The site on this acyltransferase posed a problem of both backbone and side-chain chemistry. Its short strands and loops offered amides and carbonyls for hydrogen bonding, set among aliphatic, aromatic and basic side chains, and a binder had to complement all of them with a single fold. The starting point was a 93-residue minibinder. All structures and binding effects described here were computed, and none was measured.

Target sequence: MITIGKNFYLNAHCHLLGEITIGNDVLVGPKTIIWGRDHGISKDQLIREQNHIKDPIIIGNDVWIGANVTILKGVKIEDGAVIGAGSVVTKNVPENSICVGNPAKVVKYRS

Starting binder: DDKFKFKFEFDEKKETFVLKPPGDNVLYPQGIRVEETKDGGKIATGRFFILDKDNKPVYFAFKSIKKKDKKAVFFISKDPEKVDKAAKKAEKQ

In silico complex, binder last:
Amino acid sequence: MITIGKNFYLNAHCHLLGEITIGNDVLVGPKTIIWGRDHGISKDQLIREQNHIKDPIIIGNDVWIGANVTILKGVKIEDGAVIGAGSVVTKNVPENSICVGNPAKVVKYRS
Amino acid sequence: DDKFKFKFEFDEKKETFVLKPPGDNVLYPQGIRVEETKDGGKIATGRFFILDKDNKPVYFAFKSIKKKDKKAVFFISKDPEKVDKAAKKAEKQ
């Protein structure tokens, strides 16, 4: 289930999987992957035999996600966040922060 | 005559478009926009593909129109011209 607010633009060649909630005024660059599930990786079973672990991705309002970004399951991207191109987002992104890298980390805040 | 089971809804309380792809398939957008109209309505447009059981792409176009105080209408087809024609007709009503 994918829910989308107003004034949303998602560029070509993106991949969307799982439960994804997107607020208002969100921009998504090309080749970005928003991936709301993984395999279980318990050492007691073959990975291919383990159930998927689903965890919703929540994207707030006034967010800019750059090109070629990967957003993993369970990530919450707070209002006003900016995700630099090529980033891998594995943890929640604070309000009005600018995050880059793999794994993505806050490098500054909007001002 | 789409064999794929897409579910499209408009959540009146949240004022959001809801897309449920068939099963747990990955959605491969080729551009999606959701815009607010000057009369307080909303229009969602886009193109995307999904992979069939043989990992081959199946392309769709869609348009959804939510006029103020009316139920949302949804058009989806493998043929973009069919979506455009149906949406244009609905916009005049």
């Amino acid at each position: 289930m994918i829910t989308i607010g107003k004034n949303f633009y998602l560029n070509a060649h993106c991949h969307l999987l799982g439960e994804i909630t997107i607020g208002n005024d969100v921009l998504v660059g090309p080749k970005t992957i928003i991936w709301g599930r993984d395999h279980g990786i318990s050492k007691d079973q073959l990975i291919r035999e383990q159930n998927h672990i689903k965890d919703p991705i929540i994207i707030g309002n006034d967010v800019w996600i750059g090109a070629n970004v990967t957003i993993l399951k369970g990530v919450k991207i707070e209002d006003g966040a900016v995700i630099g191109a090529g980033s891998v987002v594995t943890k929640n992104v604070p309000e009005n922060s600018i995050c880059v890298g793999n794994p993505a980390k806050v490098v500054k805040y909007r001002s | 005559d789409d064999k794929f089971k897409f579910k499209f809804e408009f959540d009146e309380k949240k004022e959001t478009f809801v897309l449920k792809p068939p099963g747990d398939n990955v959605l491969y957008p080729q551009g999606i926009r959701v815009e607010e109209t000057k009369d307080g309505g909303k229009i969602a447009t886009g193109r995307f593909f999904i992979l069939d059981k043989d990992n081959k792409p199946v392309y769709f176009a869609f348009k959804s129109i939510k006029k103020k105080d009316k139920k949302a209408v949804f058009f989806i087809s493998k043929d973009p011209e069919k979506v455009d024609k149906a949406a244009k007709k609905a916009e005049k009503q």

In the starting model, binder strand 2 paired with the backbone of target Ile2 and Ile4, while strand 3 ran along the target from Asn7 to Leu16. The loop between them reached target Leu17, Trp35, Arg37 and Lys54. Each variant was made from, and compared with, the best design so far, called the template.

## Variant 1: position 18

Computationally, the binder carrying threonine in place of Val18 bound comparably to the template. On strand 2, valine had rested against target Met1 and Thr3. Threonine, similar in shape, kept the Met1 contact and hydrogen-bonded to Thr3. The new bond may only have repaid the cost of taking a hydroxyl out of water, and the edit was not kept.

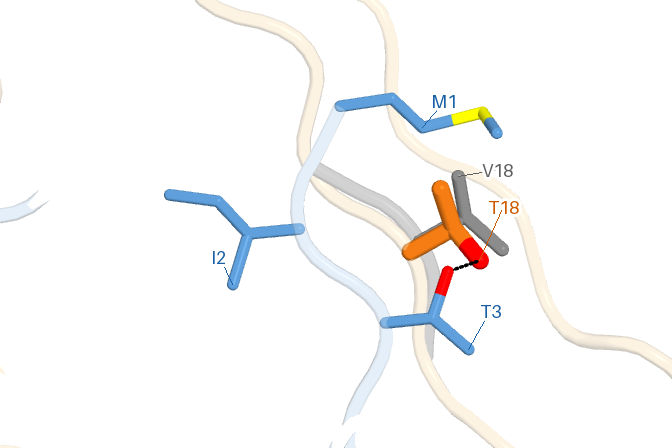
Threonine in place of Val18 beside target Met1, Ile2 and Thr3, with the old side chain gray, the new one orange and target residues blue. The close-ups each come from a single predicted structure, whose polar contacts are dashed; the description keeps to bonds found in a majority of the models.

## Variant 2: positions 26 and 35

With tyrosine in place of Val26 and leucine in place of Glu35, predicted binding was far weaker. The loop valine had lain against target Leu17 and Trp35, and the strand 3 glutamate against target Tyr9. The variant could not be placed reliably on the target. Tyrosine may have been too large, but either edit could have been responsible, and both were dropped.

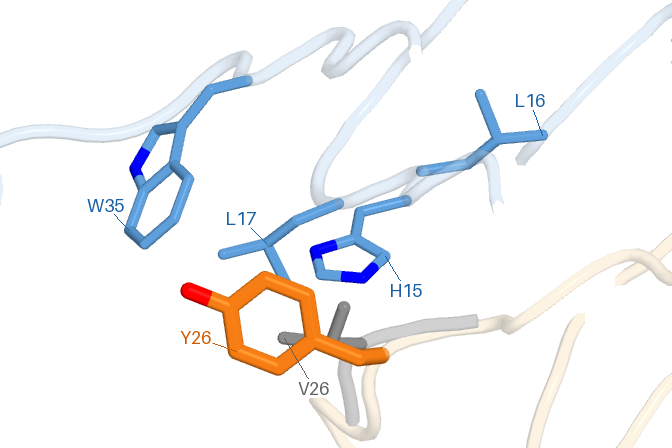
Tyrosine in place of Val26, with target His15, Leu16, Leu17 and Trp35.

## Variant 3: positions 19, 26 and 64

Phenylalanine in place of Leu19, histidine in place of Val26 and asparagine in place of Ser64 left modelled affinity severely compromised. Leu19 had paired with the backbone of target Ile2, whereas Ser64, on strand 5, had no lasting target contact. No dependable complex emerged, and the template stood. Another ring at position 26 hinted at crowding near target Leu17 and Trp35, though that edit was again not isolated.

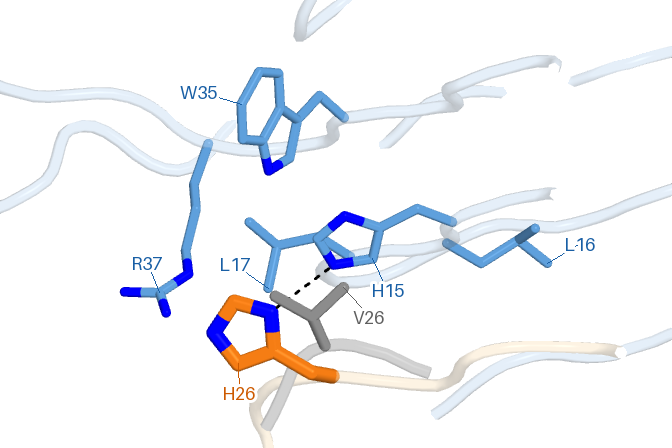
Histidine in place of Val26, with target His15, Leu16, Leu17, Trp35 and Arg37.

## Variant 4: positions 19 and 42

In the model, isoleucine in place of Leu19 and arginine in place of Lys42 appeared to make a better binder. Position 19 kept its backbone bond to target Ile2, and position 42, on strand 4, still leaned on target Lys6. New hydrogen bonds involving the backbone joined binder Pro29 to target Cys14 and binder Glu36 to target Asn7. Isoleucine's preference for strands and arginine's broader surface could each have helped. Both edits entered the template.

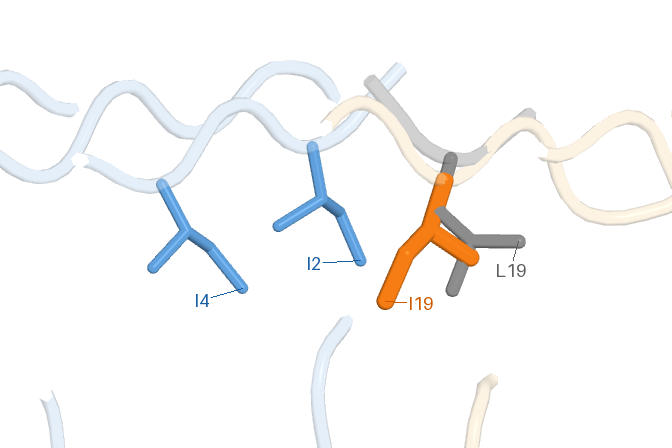
Isoleucine in place of Leu19, with target Ile2 and Ile4.

## Variant 5: positions 16, 29 and 31

With tryptophan in place of both Thr16 and Pro29, and glutamine in place of Gly31, computed binding deteriorated sharply against the template. Thr16 had touched target Ile4. On strand 3, Pro29 had nestled among target Leu10, Cys14 and Leu16, and Gly31 had skimmed target Leu10, Asn11 and Ala12. The added bulk plausibly held the backbones apart, but the resulting geometry was too uncertain to tell. None of the edits was kept.

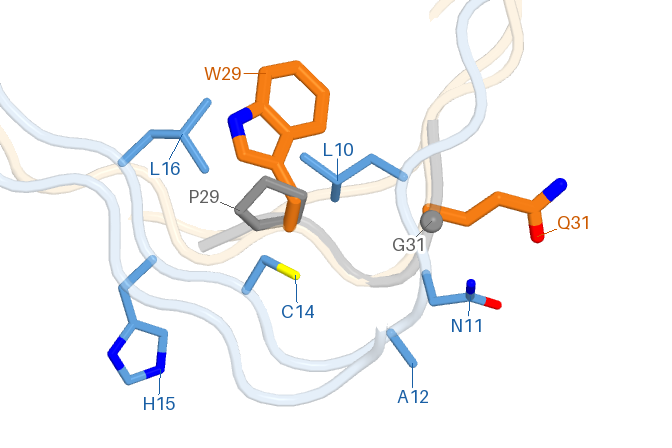
Tryptophan in place of Pro29 and glutamine in place of Gly31, with target residues including Leu10, Ala12, Cys14 and Leu16.

## Variant 6: position 25

Predicted binding with glutamine in place of Asn25 improved. This loop residue only grazed target Leu16 and Leu17, both before and after its side chain grew by a methylene, so the contacts did not explain the gain. Gln25 was carried forward.

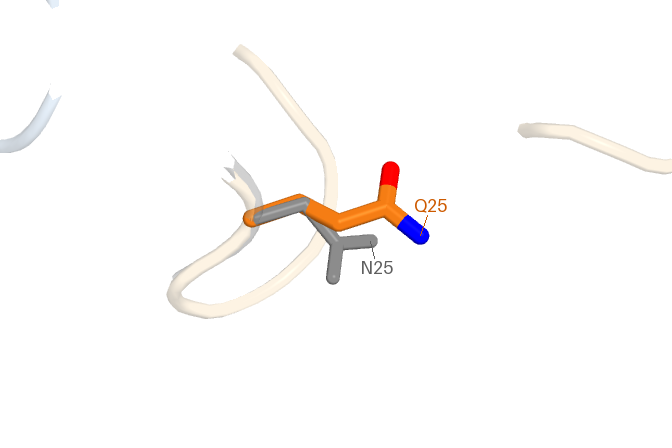
Glutamine in place of Asn25, with no target residue near enough to draw.

## Variant 7: position 42

The binder carrying lysine in place of Arg42 compared unfavorably with the template in computed binding. Arginine had lain against target Lys6, whereas the restored lysine made no persistent contact. This reversal showed that arginine mattered in its own right in this background, perhaps because its flat guanidinium group offered more packing surface. Arg42 stayed.

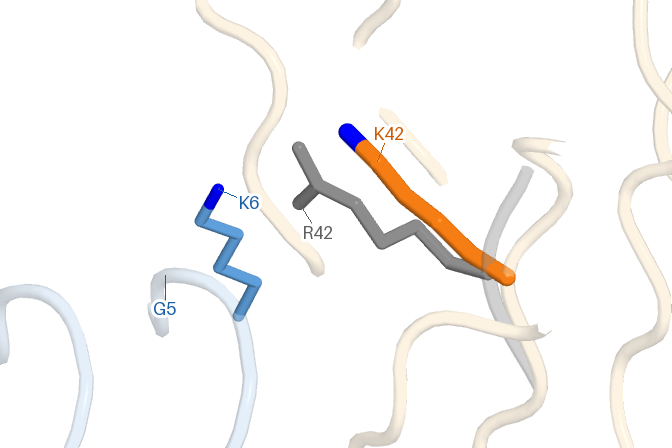
Lysine in place of Arg42, with target Gly5 and Lys6.

## Variant 8: positions 9 and 18

With lysine in place of Glu9 and serine in place of Val18, modelled binding was weaker. Position 9, on strand 1, engaged the target in neither form. Serine, like threonine earlier, touched target Met1 and hydrogen-bonded to Thr3, and binder Glu15 gained a salt bridge to target Lys6. Losing valine's strand-favoring branch may have outweighed these gains, although the charge reversal could also have contributed. Both edits were set aside.

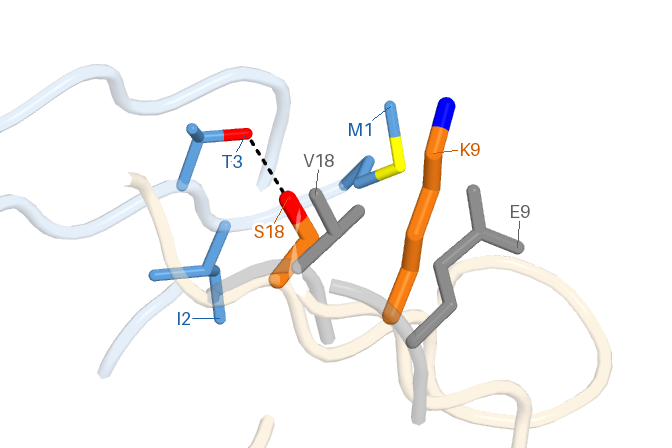
Serine in place of Val18 and lysine in place of Glu9, with target Met1, Ile2 and Thr3.

## Variant 9: position 2

Expected affinity with glutamate in place of Asp2 was essentially unaltered. Neither acid made steady contact with the target from this loop, and the charge was conserved. The template kept aspartate.

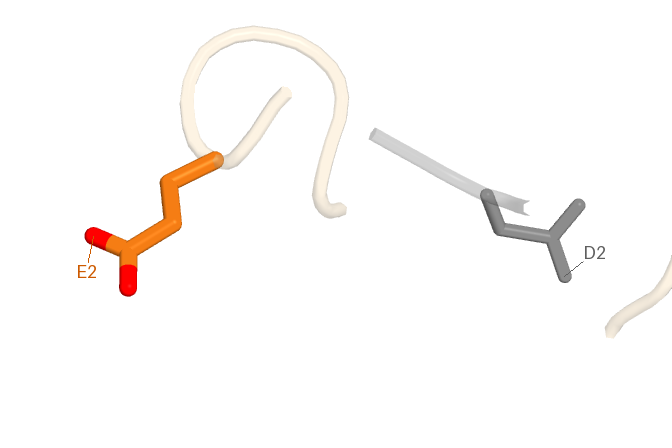
Glutamate in place of Asp2, with the old binder laid onto the new pose and no target residue within drawing range.

## Variant 10: position 33

In the model, lysine in place of Arg33 left binding no better or worse. Both strand 3 side chains lay against target Tyr9, suggesting that a long basic residue served that ring with or without a guanidinium group. Arg33 was retained.

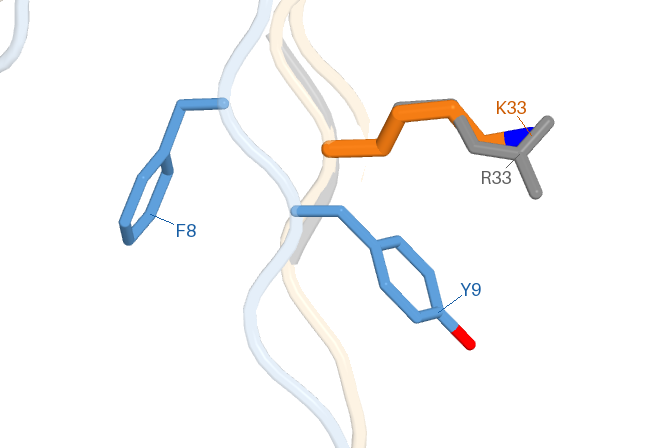
Lysine in place of Arg33, with target Phe8 and Tyr9.

## Variant 11: position 9

With lysine in place of Glu9 alone, computed binding held steady against the template. The residue remained outside the interface, although binder Val26 picked up a contact with target His15. The edit was not adopted, but it pointed to Ser18 as the likelier cause of the loss in variant 8.

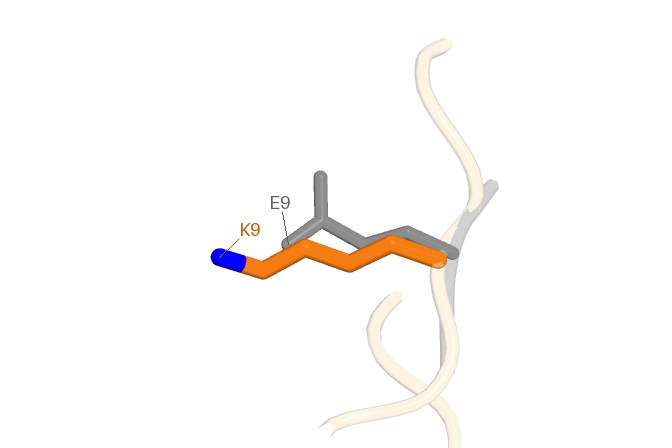
Lysine in place of Glu9, with no target residue close enough to show.

## Variant 12: position 17

Predicted binding with tyrosine in place of Phe17 held. This strand 2 residue bonded to target Ile4 through its backbone, which an extra ring hydroxyl did not disturb. New contacts from binder Val26 to target His15 and binder Leu27 to target Ile2 brought no evident benefit, and Phe17 stayed.

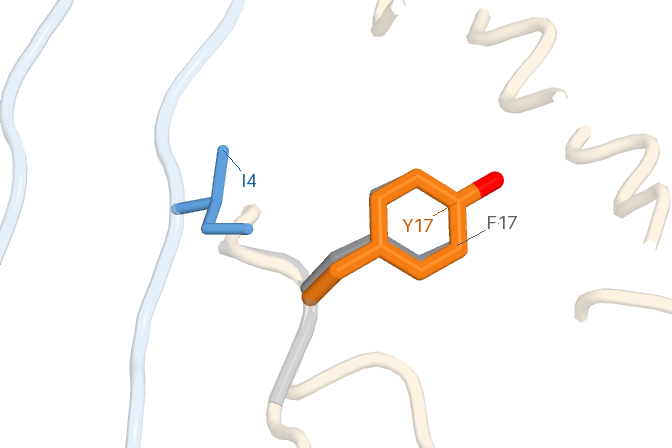
Tyrosine in place of Phe17, with target Ile4.

## Variant 13: position 31

Computationally, the binder carrying leucine in place of Gly31 bound far less favorably than the template. Glycine had brushed target Leu10, Asn11 and Ala12, and with leucine no trustworthy arrangement was found. Strand 3 probably passed too close to the target here to admit so large a side chain. The edit was discarded.

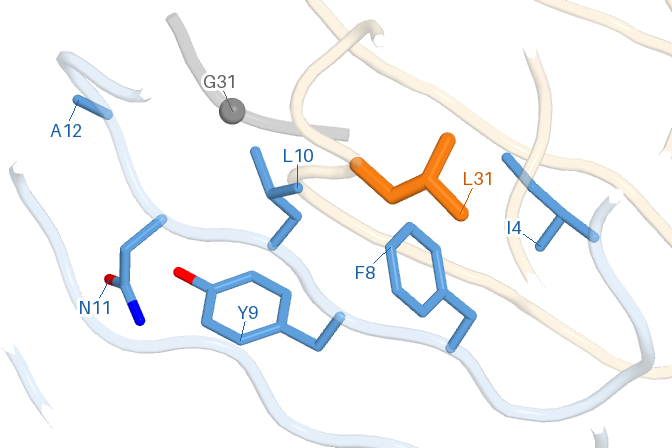
Leucine in place of Gly31, laid onto the earlier design's pose, with target residues including Leu10, Asn11 and Ala12.

## Variant 14: position 29

With arginine in place of Pro29, modelled binding was much weaker. Proline had fitted against target Leu10, Cys14 and Leu16 while its backbone bonded to target His13 and Cys14. The variant had no well-defined placement and was dropped. A long, charged side chain presumably suited this nonpolar patch poorly, and proline's rigidity may also have been missed.

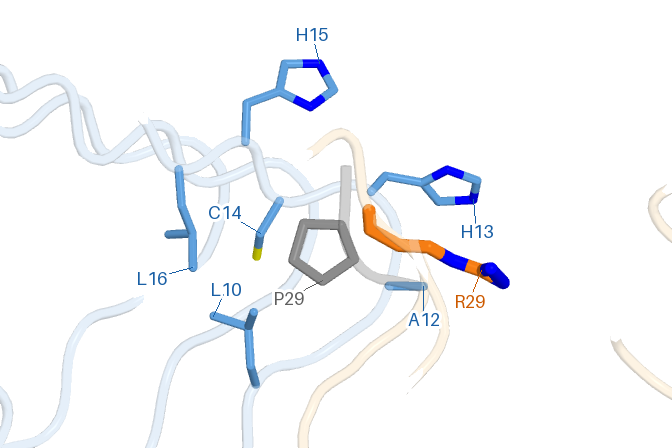
Arginine in place of Pro29, with target Leu10 and Ala12 through Leu16.

## Variant 15: position 20

Alanine in place of Lys20 left predicted affinity about the same. Alanine still touched target Met1 from strand 2, suggesting that the base of the side chain sufficed and the amine added little. The template kept lysine.

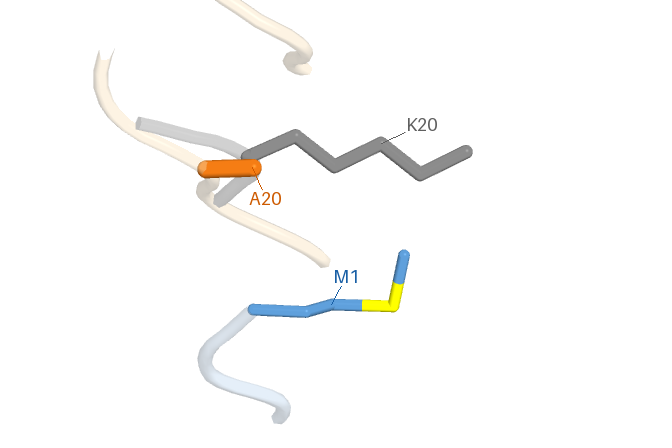
Alanine in place of Lys20, with target Met1.

## Variant 16: position 24

In the model, glutamate in place of Asp24 appeared neither to help nor to hurt binding. The template's loop aspartate formed a salt bridge with target Arg37, and glutamate reached target Lys54 as well. The cost of ordering a longer side chain may have offset the added ion pair. Asp24 remained.

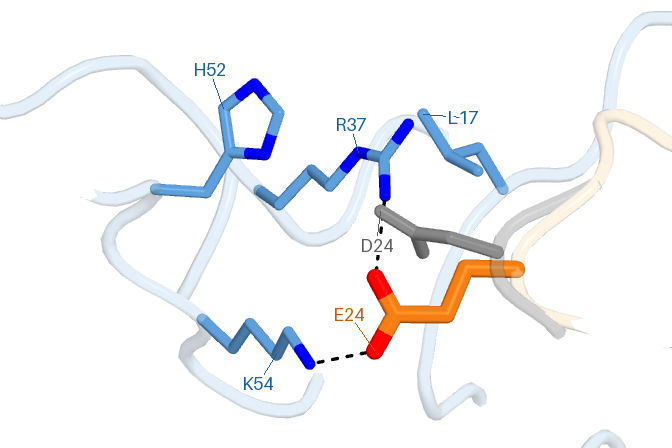
Glutamate in place of Asp24, with target Leu17, Arg37, His52 and Lys54.

## Variant 17: positions 12 and 31

With aspartate in place of Glu12 and threonine in place of Gly31, computed binding deteriorated relative to the template. Binder position 12 lay in a loop with no regular target contact either way. Thr31 kept only a glancing contact with target Leu10, while neighboring Gln30 gained a backbone bond to target Ala12. Among other shifts, binder Glu15 formed a salt bridge with target Lys6, and contact with target Thr3 passed from binder Val18 to Thr16. These mixed changes did not pin the loss on either edit, and the pair was rejected.

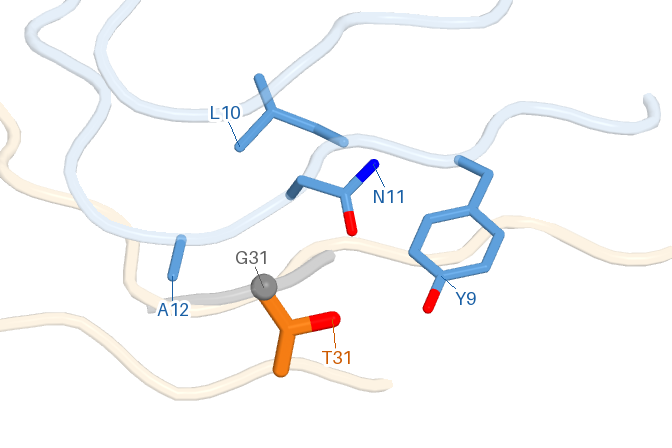
Threonine in place of Gly31, with target Tyr9, Leu10, Asn11 and Ala12.

## Variant 18: position 34

Modelled binding with isoleucine in place of Val34 held. Both branched residues sat against target Ile4 and Phe8 and preserved strand 3's backbone bonds to target Asn7 and Phe8. The extra carbon seemed to fit without adding anything, so valine stayed.

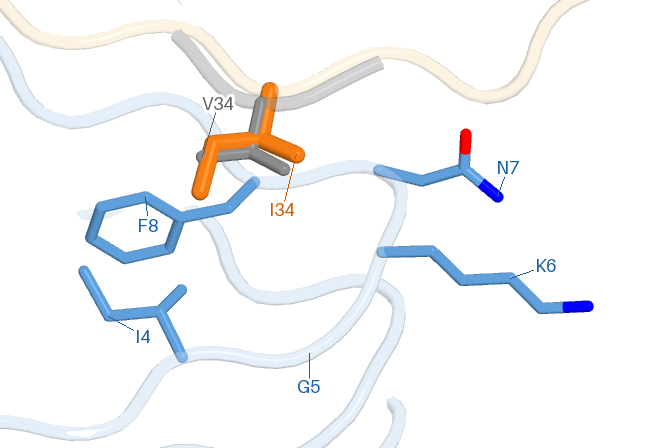
Isoleucine in place of Val34, with target Ile4 through Phe8.

## Variant 19: positions 31, 69 and 76

Computationally, the binder carrying threonine in place of Gly31, glycine in place of Asp69 and phenylalanine in place of Ile76 bound more favorably than the template. Thr31 again just grazed target Leu10, and binder Gln30 again bonded to the backbone of target Ala12. Gln30 lost its hydrogen bond to target His13, binder Pro29 its backbone bond to target Cys14, and binder Leu27 its packing against target Leu16.

Neither loop position 69 nor strand 6 position 76 had a stable target contact before or after. Since Thr31 had also appeared in a losing variant, these edits may have helped through the binder's own fold, but the contacts did not settle the matter. All three were kept.

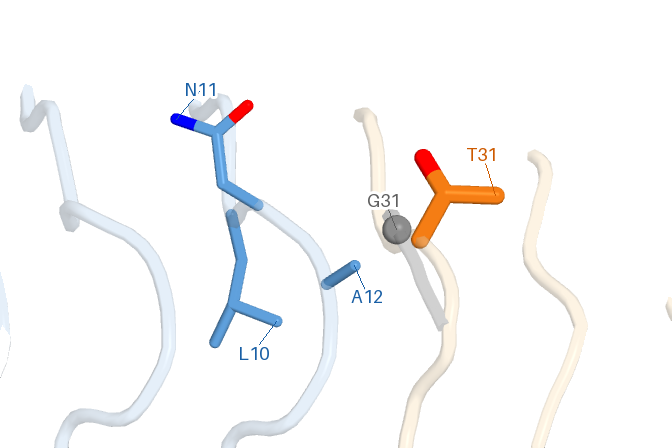
Threonine in place of Gly31, with target Leu10, Asn11 and Ala12.

## What the target asked of a binder

Variant 19 was the best design overall, with predicted binding far better than the start and a confidently modelled interface. It carried Ile19, Gln25, Thr31, Arg42, Gly69 and Phe76.

Final binder: DDKFKFKFEFDEKKETFVIKPPGDQVLYPQTIRVEETKDGGRIATGRFFILDKDNKPVYFAFKSIKKKGKKAVFFFSKDPEKVDKAAKKAEKQ

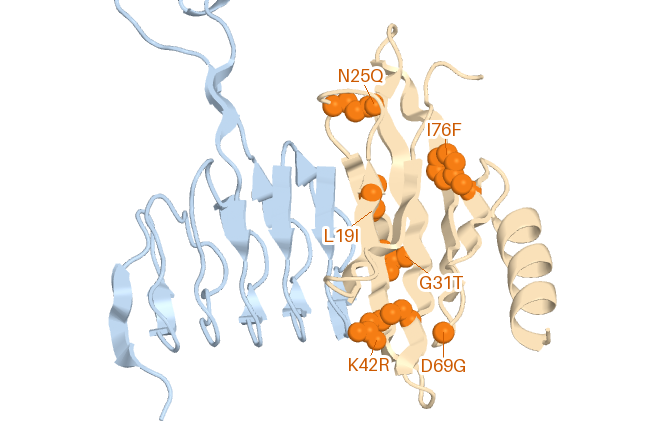
The final complex, with the target pale blue, the binder pale orange and side chains that differ from the start as orange spheres.

The predictions favored an interface built on backbone pairing, with binder positions 17 and 19 meeting target Ile4 and Ile2, and positions 27, 29, 30, 32 and 34 following the target from Leu16 back to Asn7. On that frame they favored beta-branched residues at 18 and 34, isoleucine at 19 (tested only alongside Arg42), and proline at 29 against target Leu10, Cys14 and Leu16. Around the edge, the preferred design had an acid at 24 facing target Arg37 and Lys54, glutamine at 25, valine at 26 against target Leu17 and Trp35, a long basic residue at 33 beside target Tyr9, and Glu36 and Arg42 at target Lys6.

The predictions argued most directly against arginine at 29, leucine at 31 and lysine at 42. Rings at 26 and 29 and serine at 18 were also suspect, though tested only with other edits, and threonine at 31 was favored only together with Gly69 and Phe76. Extra contacts alone were a poor guide, since several variants gained them without any improvement in predicted binding.